# Shaping a minibinder along the strand edge of a PRC-barrel protein

A phenylalanine stands near the N-terminus of our target, a PRC-barrel domain-containing protein, placing an aromatic ring at the start of a largely polar strand. Nearby lie a short helix bearing a tryptophan and an acidic loop.

Target sequence: MGFEAENIRDWLGKKVVDPSGSKIGDLEAVYYDTATDEPAFVTVTTGMFSGKRLVFVPLHGATVHPDHVKVTVDKDLAKDAPSIDTDGELPASDEPAIFEHYGIPAAPGTGRRLARR

Starting 66-residue minibinder: SLEEILKQEVKSPEEFAEILEKYSGEDPEFIERLFRRNGVLYFRLNPDSVLFKFKGEWYLIRKKEQ

Folding the sequences together gives this model.
Amino acid sequence: MGFEAENIRDWLGKKVVDPSGSKIGDLEAVYYDTATDEPAFVTVTTGMFSGKRLVFVPLHGATVHPDHVKVTVDKDLAKDAPSIDTDGELPASDEPAIFEHYGIPAAPGTGRRLARR
Amino acid sequence: SLEEILKQEVKSPEEFAEILEKYSGEDPEFIERLFRRNGVLYFRLNPDSVLFKFKGEWYLIRKKEQ
């Protein structure tokens, strides 16, 4: 038995599926917690044509496969999550809605908690 | 020893993977404590994989599938 290493940049473009295997969308970017520098969320492209949006989906507990990333939240929960335009940026003022949607405790403080690279 | 290896700084994500394999039989809490004590940027994504930060980039470290 051995271990292998994969740069998480290789996740870009993978399908993102829920625990049942239902497709949520395609992985667009990784968002990091600025307090811990740890990967925390991904944005997932959802919708079709001019209705495409980027929804935020937590990475905690995800499993990574050659052709997809399986996240721990159901597809319906993810599709109701806060979203941004496909060319948009996440304002710091919109972050609390993301944490609240998934029941994630917000840390006290000011400033941006999520950033993409 | 593991702590001596960690003090000499991990040289690559592949070396970190080899360390995890070599010490996979140890108590996970003890291993995590040694990582934190020695400044290893690491967190467990799920029971079978961890994320490791090396030279500004994050790597998924996981068991090879059989």
């Amino acid at each position: 038995m051995g271990f292998e290493a994969e740069n998480i940049r290789d996740w870009l473009g993978k399908k993102v599926v829920d625990p049942s295997g239902s497709k949520i969308g395609d992985l667009e970017a990784v968002y990091y917690d600025t307090a811990t520098d740890e990967p925390a969320f991904v944005t997932v492209t959802t919708g079709m044509f001019s209705g495409k949006r980027l929804v935020f989906v937590p990475l905690h507990g995800a499993t990574v496969h050659p052709d997809h990333v399986k996240v721990t939240v159901d597809k319906d929960l993810a599709k109701d999550a806060p979203s941004i335009d496909t060319d948009g940026e996440l304002p710091a003022s919109d972050e609390p809605a993301i944490f609240e949607h998934y029941g994630i405790p917000a840390a006290p403080g000011t400033g941006r908690r999520l950033a993409r690279r | 020893s593991l702590e001596e290896i960690l003090k000499q700084e991990v040289k690559s994500p592949e070396e970190f993977a080899e360390i995890l394999e070599k010490y996979s039989g140890e108590d996970p809490e003890f291993i995590e404590r040694l990582f934190r004590r020695n400044g290893v940027l690491y967190f467990r994504l799920n029971p079978d994989s961890v994320l490791f930060k090396f030279k500004g980039e994050w790597y998924l470290i996981r068991k090879k599938e059989q």

All structures and binding effects described here are computed, not measured.

The binder's third strand runs along the target, making backbone hydrogen bonds to target G2, E4, E6 and I8. Each variant is built on the reference, the best design so far, and compared with it. Mutations carry forward only when a variant becomes the new reference.

## The paired strands and their flanks

Here N46M, G56S, L60K and I61H together sharply lower predicted binding, and no reliable pose emerges. In the reference, binder L60 rests against target W11 and V64, binder I61 against target F3 and A5, and binder N46 hydrogen bonds to the backbone of target A62. Burying a lysine at position 60 is plausibly costly, though the mutations cannot be separated.

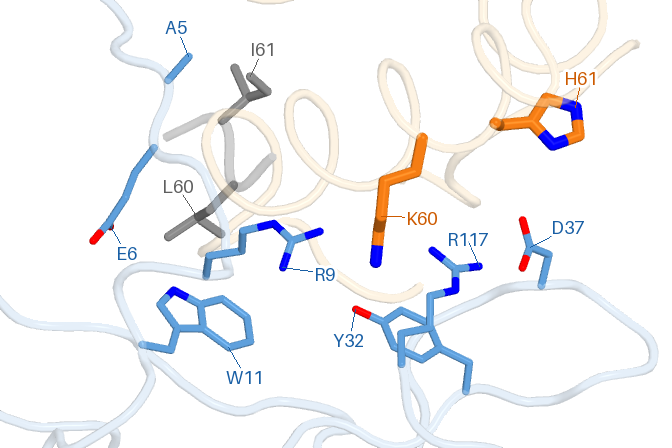
L60K and I61H laid onto the reference pose near target A5, E6 and W11, with old side chains gray, new ones orange and target residues blue. The close-ups each come from a single predicted structure, whose polar contacts are dashed; the description keeps to bonds found in a majority of the models.

The L51E and K63R mutant looks like a long step backward in the prediction, again without a dependable pose. Binder L51 normally covers target W11 and P39, a nonpolar surface ill suited to a carboxylate. That seems a likelier cause than the conservative swap beside target M1 and F3.

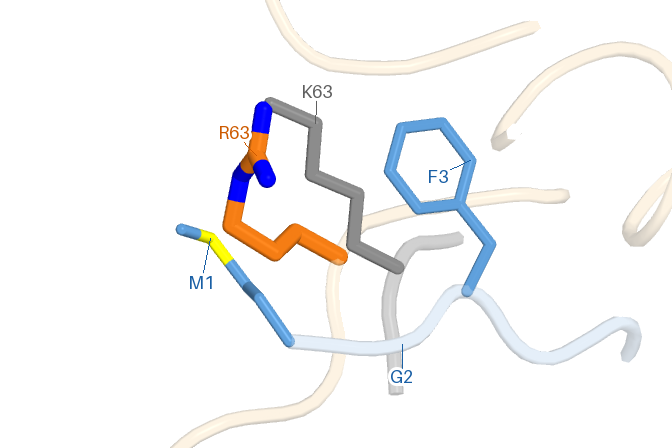
K63R beside target M1, G2 and F3.

I61F probably makes a worse binder, by the computed result. The ring keeps target F3 but loses A5, and binder A17 slips off target F3. A branched aliphatic side chain may fit this strand position better.

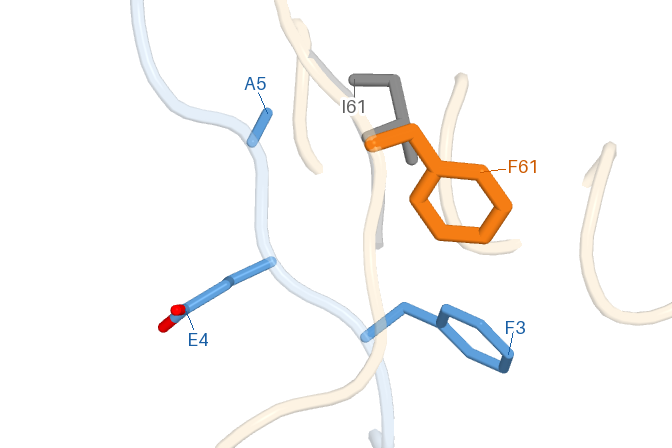
I61F beside target F3, E4 and A5.

Owing to E21F, the modelled complex weakens. The glutamate in the binder's second helix touches target G2 and F3, whereas phenylalanine reaches only F3. Binder W58 also loses its hydrogen bond to target D37, suggesting a shift across the interface.

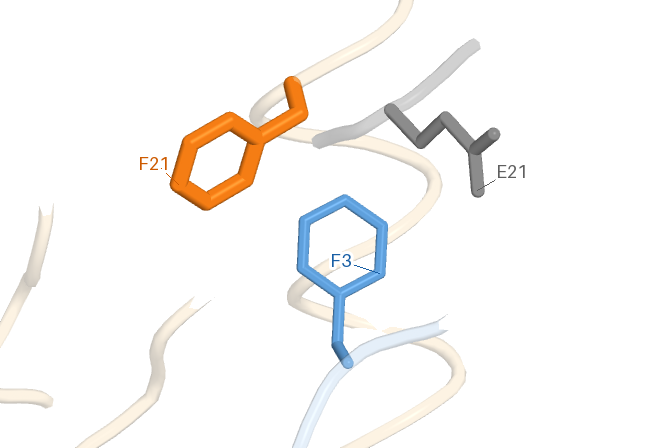
E21F near target F3, with the old binder laid onto the new pose.

In this model, Y59K appears to leave the binder much worse at binding, with no trustworthy placement. The tyrosine lies against target E6 and N7. Although lysine could complement the glutamate's charge, the ring's broad surface seems to matter more.

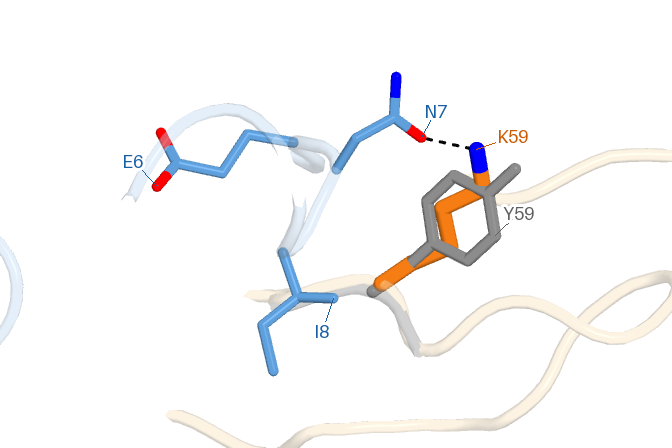
Y59K beside target E6, N7 and I8.

## The acidic loop and the binder's tail

Here F43H keeps predicted binding steady. Histidine gives up contact with target P39 and gains a hydrogen bond to target E38, apparently an even trade.

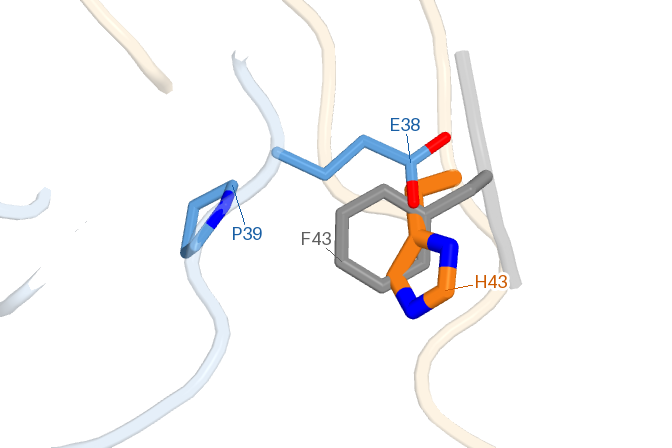
F43H beside target E38 and P39.

The Q66V mutant looks like a wash in the prediction. Neither side chain makes lasting contact with the target from the binder's last position.

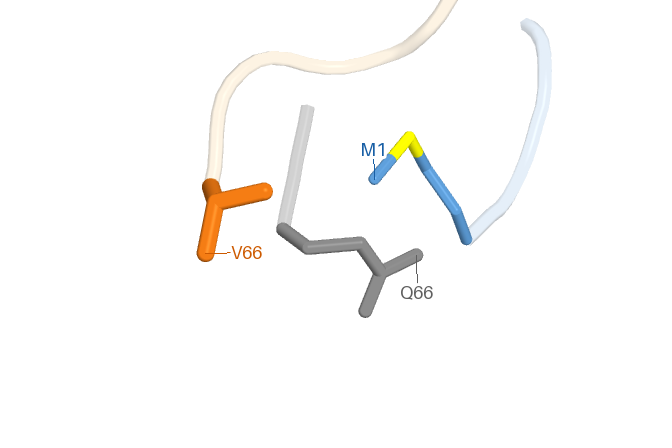
Q66V with target M1.

Combining I5E, Y42F, I61F and K63V probably gives a worse binder, as modelled. Binder position 5 stays off the target, and position 42 only grazes it. Positions 61 and 63 hold target F3 but lose target A5 and M1, respectively. Since I61F is unfavorable alone, it may account for the decline.

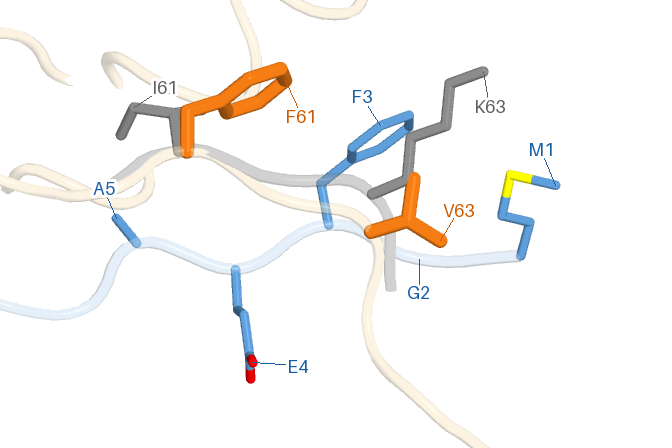
K63V and I61F along target M1 through A5.

Owing to F43R, the predicted complex strengthens greatly, and this variant becomes the reference. Arginine leaves target P39 but still lies against target E38, now forming a salt bridge with it. Histidine's hydrogen bond to the same glutamate brings no gain, so a full positive charge on a long side chain is the likely advantage.

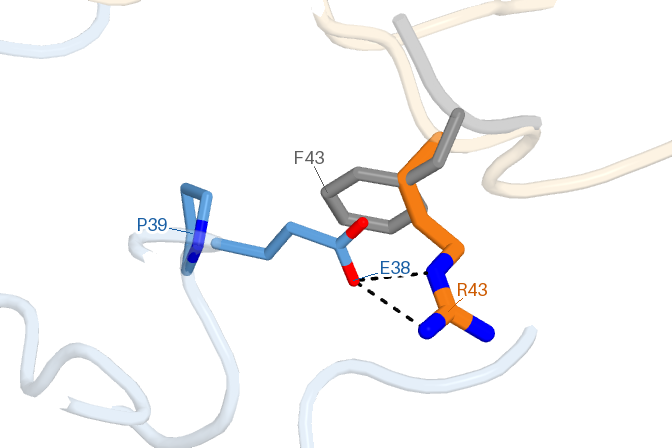
F43R beside target E38 and P39.

In this model, E26K with K63P appears to leave the binder better at binding, and both join R43 in the reference. Binder position 26 has no steady target contact, while P63 keeps target F3 and neighboring binder R62 gains packing against target E6 and P66. Proline may stiffen the strand's end, or lysine may suit the acidic site from a distance; neither is tested alone.

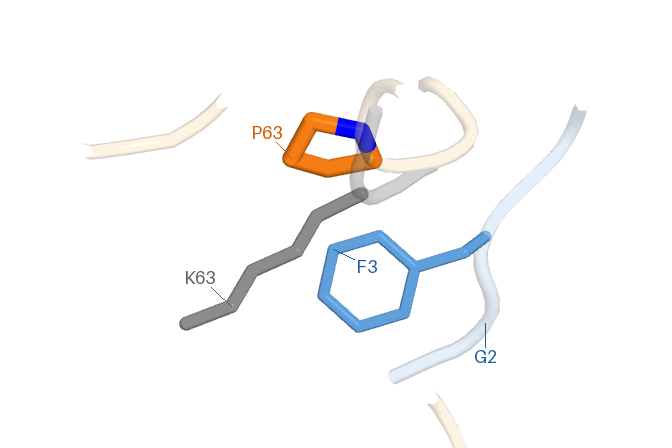
K63P beside target G2 and F3.

## The central strand and the adjoining helix

Here K53L with L60K lowers predicted binding severely, leaving no credible pose. The pair removes the lysine that forms a salt bridge with target D37 and puts a charge where leucine meets target W11 and V64. Both variants containing L60K fare badly, which casts suspicion on it without isolating it.

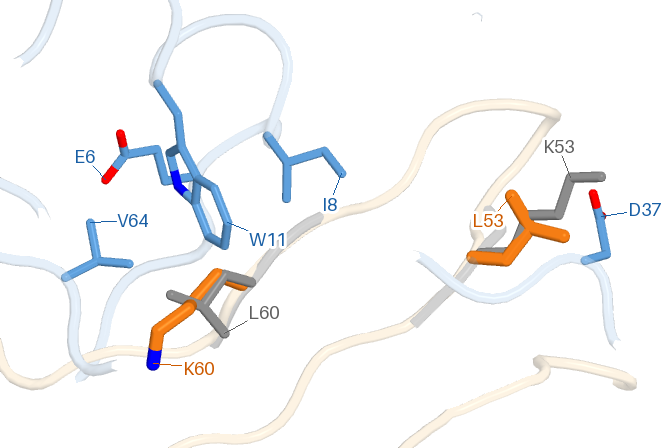
L60K and K53L near target W11, D37 and V64.

The P13F and P63V mutant looks like a major setback in the prediction. Binder F13 reaches target A5 and E6, and binder V63 touches target M1 and F3. However, binder A17 and L20 lose target F3 while binder P28 and I31 pick it up. The new contacts may reflect a less favorable arrangement of the target's N-terminus.

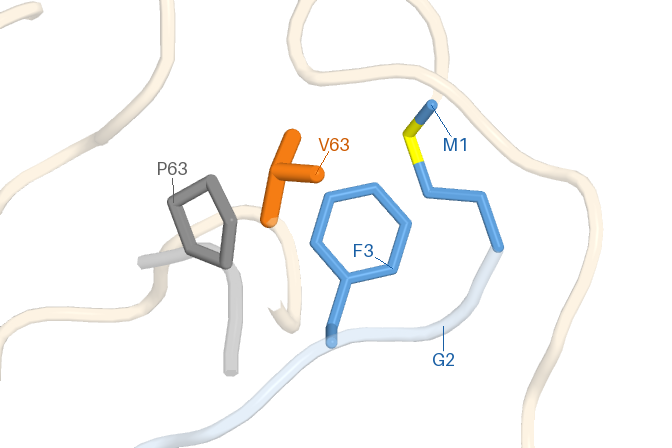
P63V beside target M1, G2 and F3.

E14Q, A17S, L60Y and I61Y together probably make a far worse binder, by the computed result. Binder S17 and Y60 add hydrogen bonds to the backbone of target A5 and V64. Meanwhile, binder positions 17 and 20 lose target F3, and binder R62 loses packing against target E6 and P66. The added bonds apparently cannot repay the lost fit.

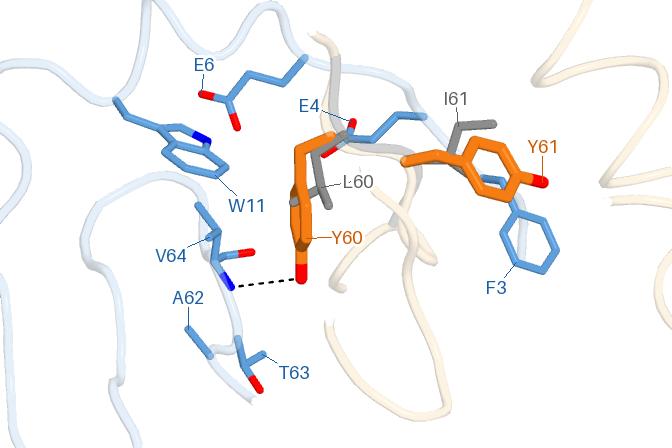
L60Y and I61Y near target F3, W11 and V64.

Owing to A17W, E21F, S24Y and W58L, the modelled complex weakens drastically and has no reliable pose. Three large rings may crowd the region around target F3. Leucine also cannot reproduce binder W58, which spans target I8, Y32, D37, E38 and P39 and hydrogen bonds to the D37 backbone. Either problem could contribute.

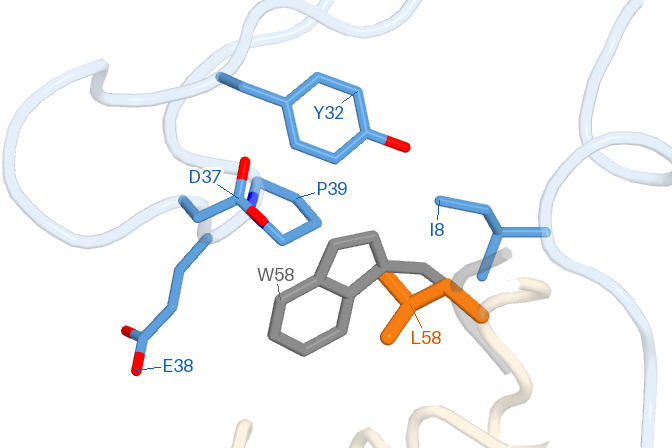
W58L among target I8, Y32, D37, E38 and P39.

In this model, L41V with R62V appears to leave the binder far worse at binding. Binder V62 keeps the backbone pairing with target E4 but loses the salt bridges to target E4 and E6 and the hydrogen bond to target V64. Binder L41 only brushes target D37, so the missing arginine is the likelier cause.

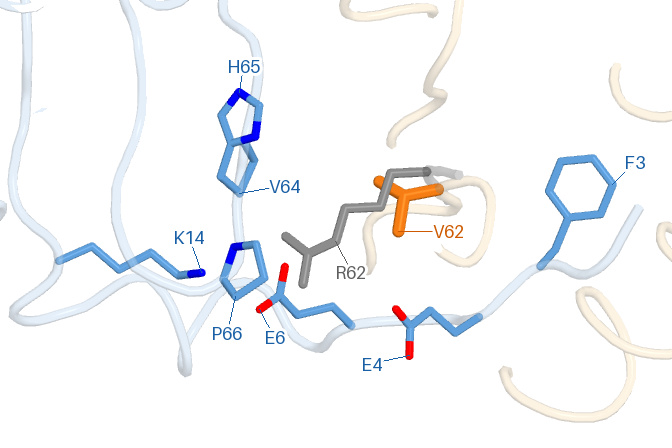
R62V near target E4, E6, V64 and P66.

## The rim and the nonpolar patches

Here L41P leaves predicted binding about level and is not retained. The faint contact with target D37 disappears at no evident cost, supporting the idea that position 62 explains the previous result.

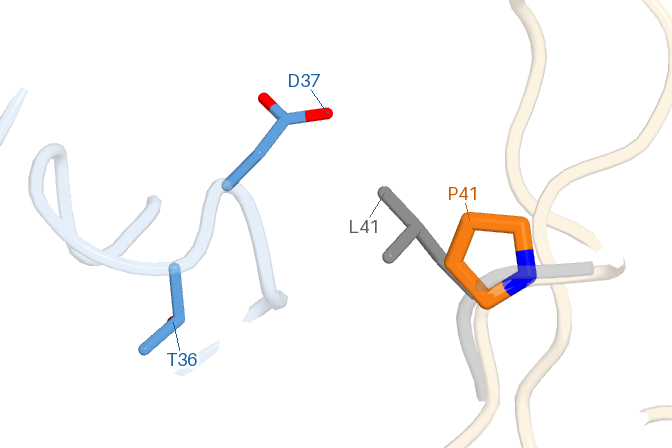
L41P near target T36 and D37.

The L45F mutant looks like a large step backward in the prediction. The ring keeps target L59 and A62 and adds W11 and V64, but the backbone hydrogen bond to target G61 is lost. Binder L51 also loses target W11, and binder R62 its bond to target V64. The larger side chain seems to gain contacts by displacing its neighbors.

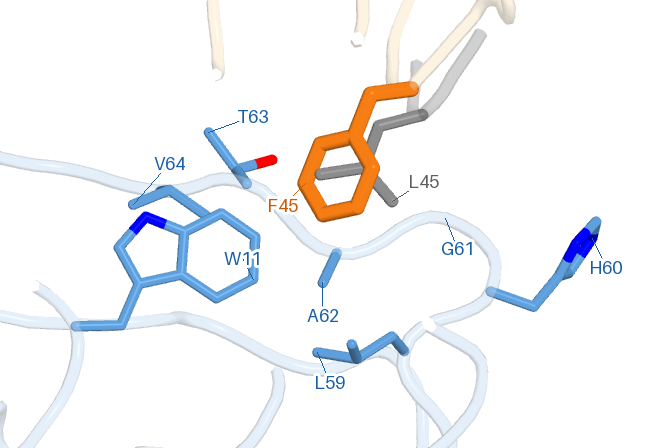
L45F among target W11, L59, G61, A62 and V64.

I5V, V10P, A17V and S24G together probably make a better binder, as modelled, and all four enter the reference. Only binder V17 steadily touches the target, adding A5 to the F3 and E4 that alanine reaches. Binder E21 also trades target G2 for packing against target F3 and a hydrogen bond to its backbone. Valine may fill a small gap, though the other mutations could help through the binder's fold.

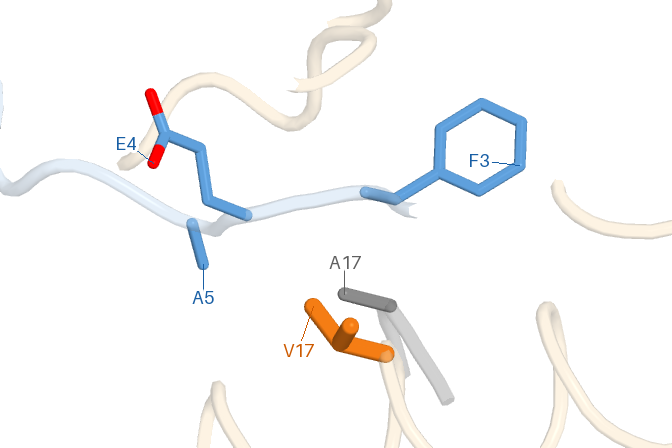
A17V beside target F3, E4 and A5.

Owing to W58Y, the predicted complex weakens greatly. Tyrosine preserves the hydrogen bonds to the backbone of target I8 and D37 and even adds another to D37. Yet it loses packing against target D37 and E38, and binder L51 shifts off target W11. Tryptophan's larger surface appears to be what this pocket needs.

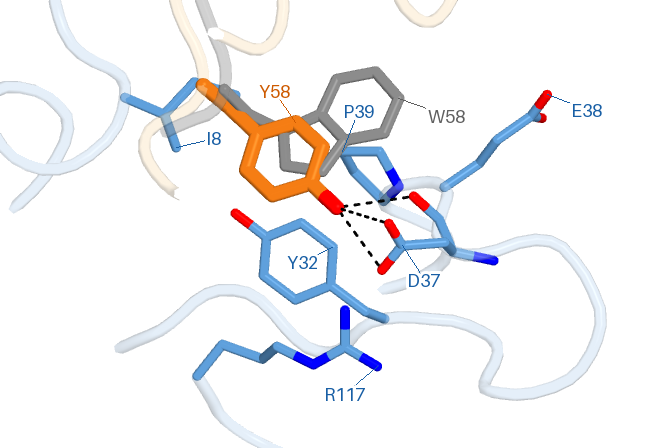
W58Y among target I8, Y32, D37, E38 and P39.

## The whole interface

The best design carries I5V, V10P, A17V, S24G, E26K, F43R and K63P. It is predicted to bind far better than the starting design, with a confidently modelled interface.

Final sequence: SLEEVLKQEPKSPEEFVEILEKYGGKDPEFIERLFRRNGVLYRRLNPDSVLFKFKGEWYLIRPKEQ

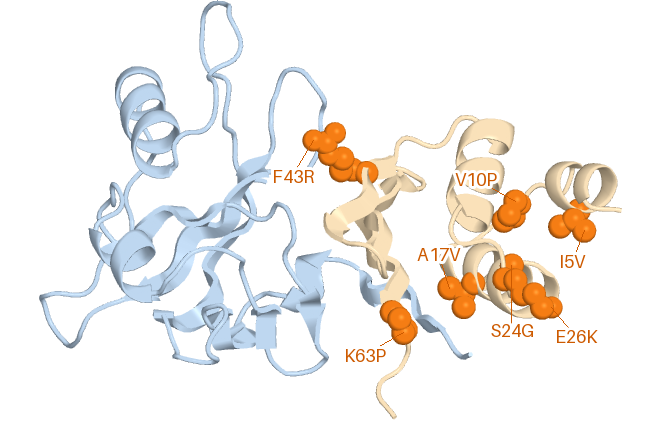
The final complex, with the target pale blue, the binder pale orange and side chains that differ from the start as orange spheres.

The predictions favor a binder strand paired with the target's N-terminal backbone, with tryptophan at binder position 58 against target I8, Y32 and the acidic loop, and tyrosine at 59 over target E6 and N7. They favor positive charge facing the target's acids: binder R43 at target E38 most clearly and, on evidence from combined mutations, binder R62 at target E4 and E6.

On the nonpolar surfaces, they favor modest aliphatic side chains: leucines at binder positions 51 and 60 against target W11, leucine at 45 against target L59 and A62, and binder V17, I61 and P63 around target F3. They argue against charges facing target W11, a smaller residue at binder position 58, lysine at 59, and phenylalanine at 21, 45 or 61, where a ring costs contacts the binder already makes.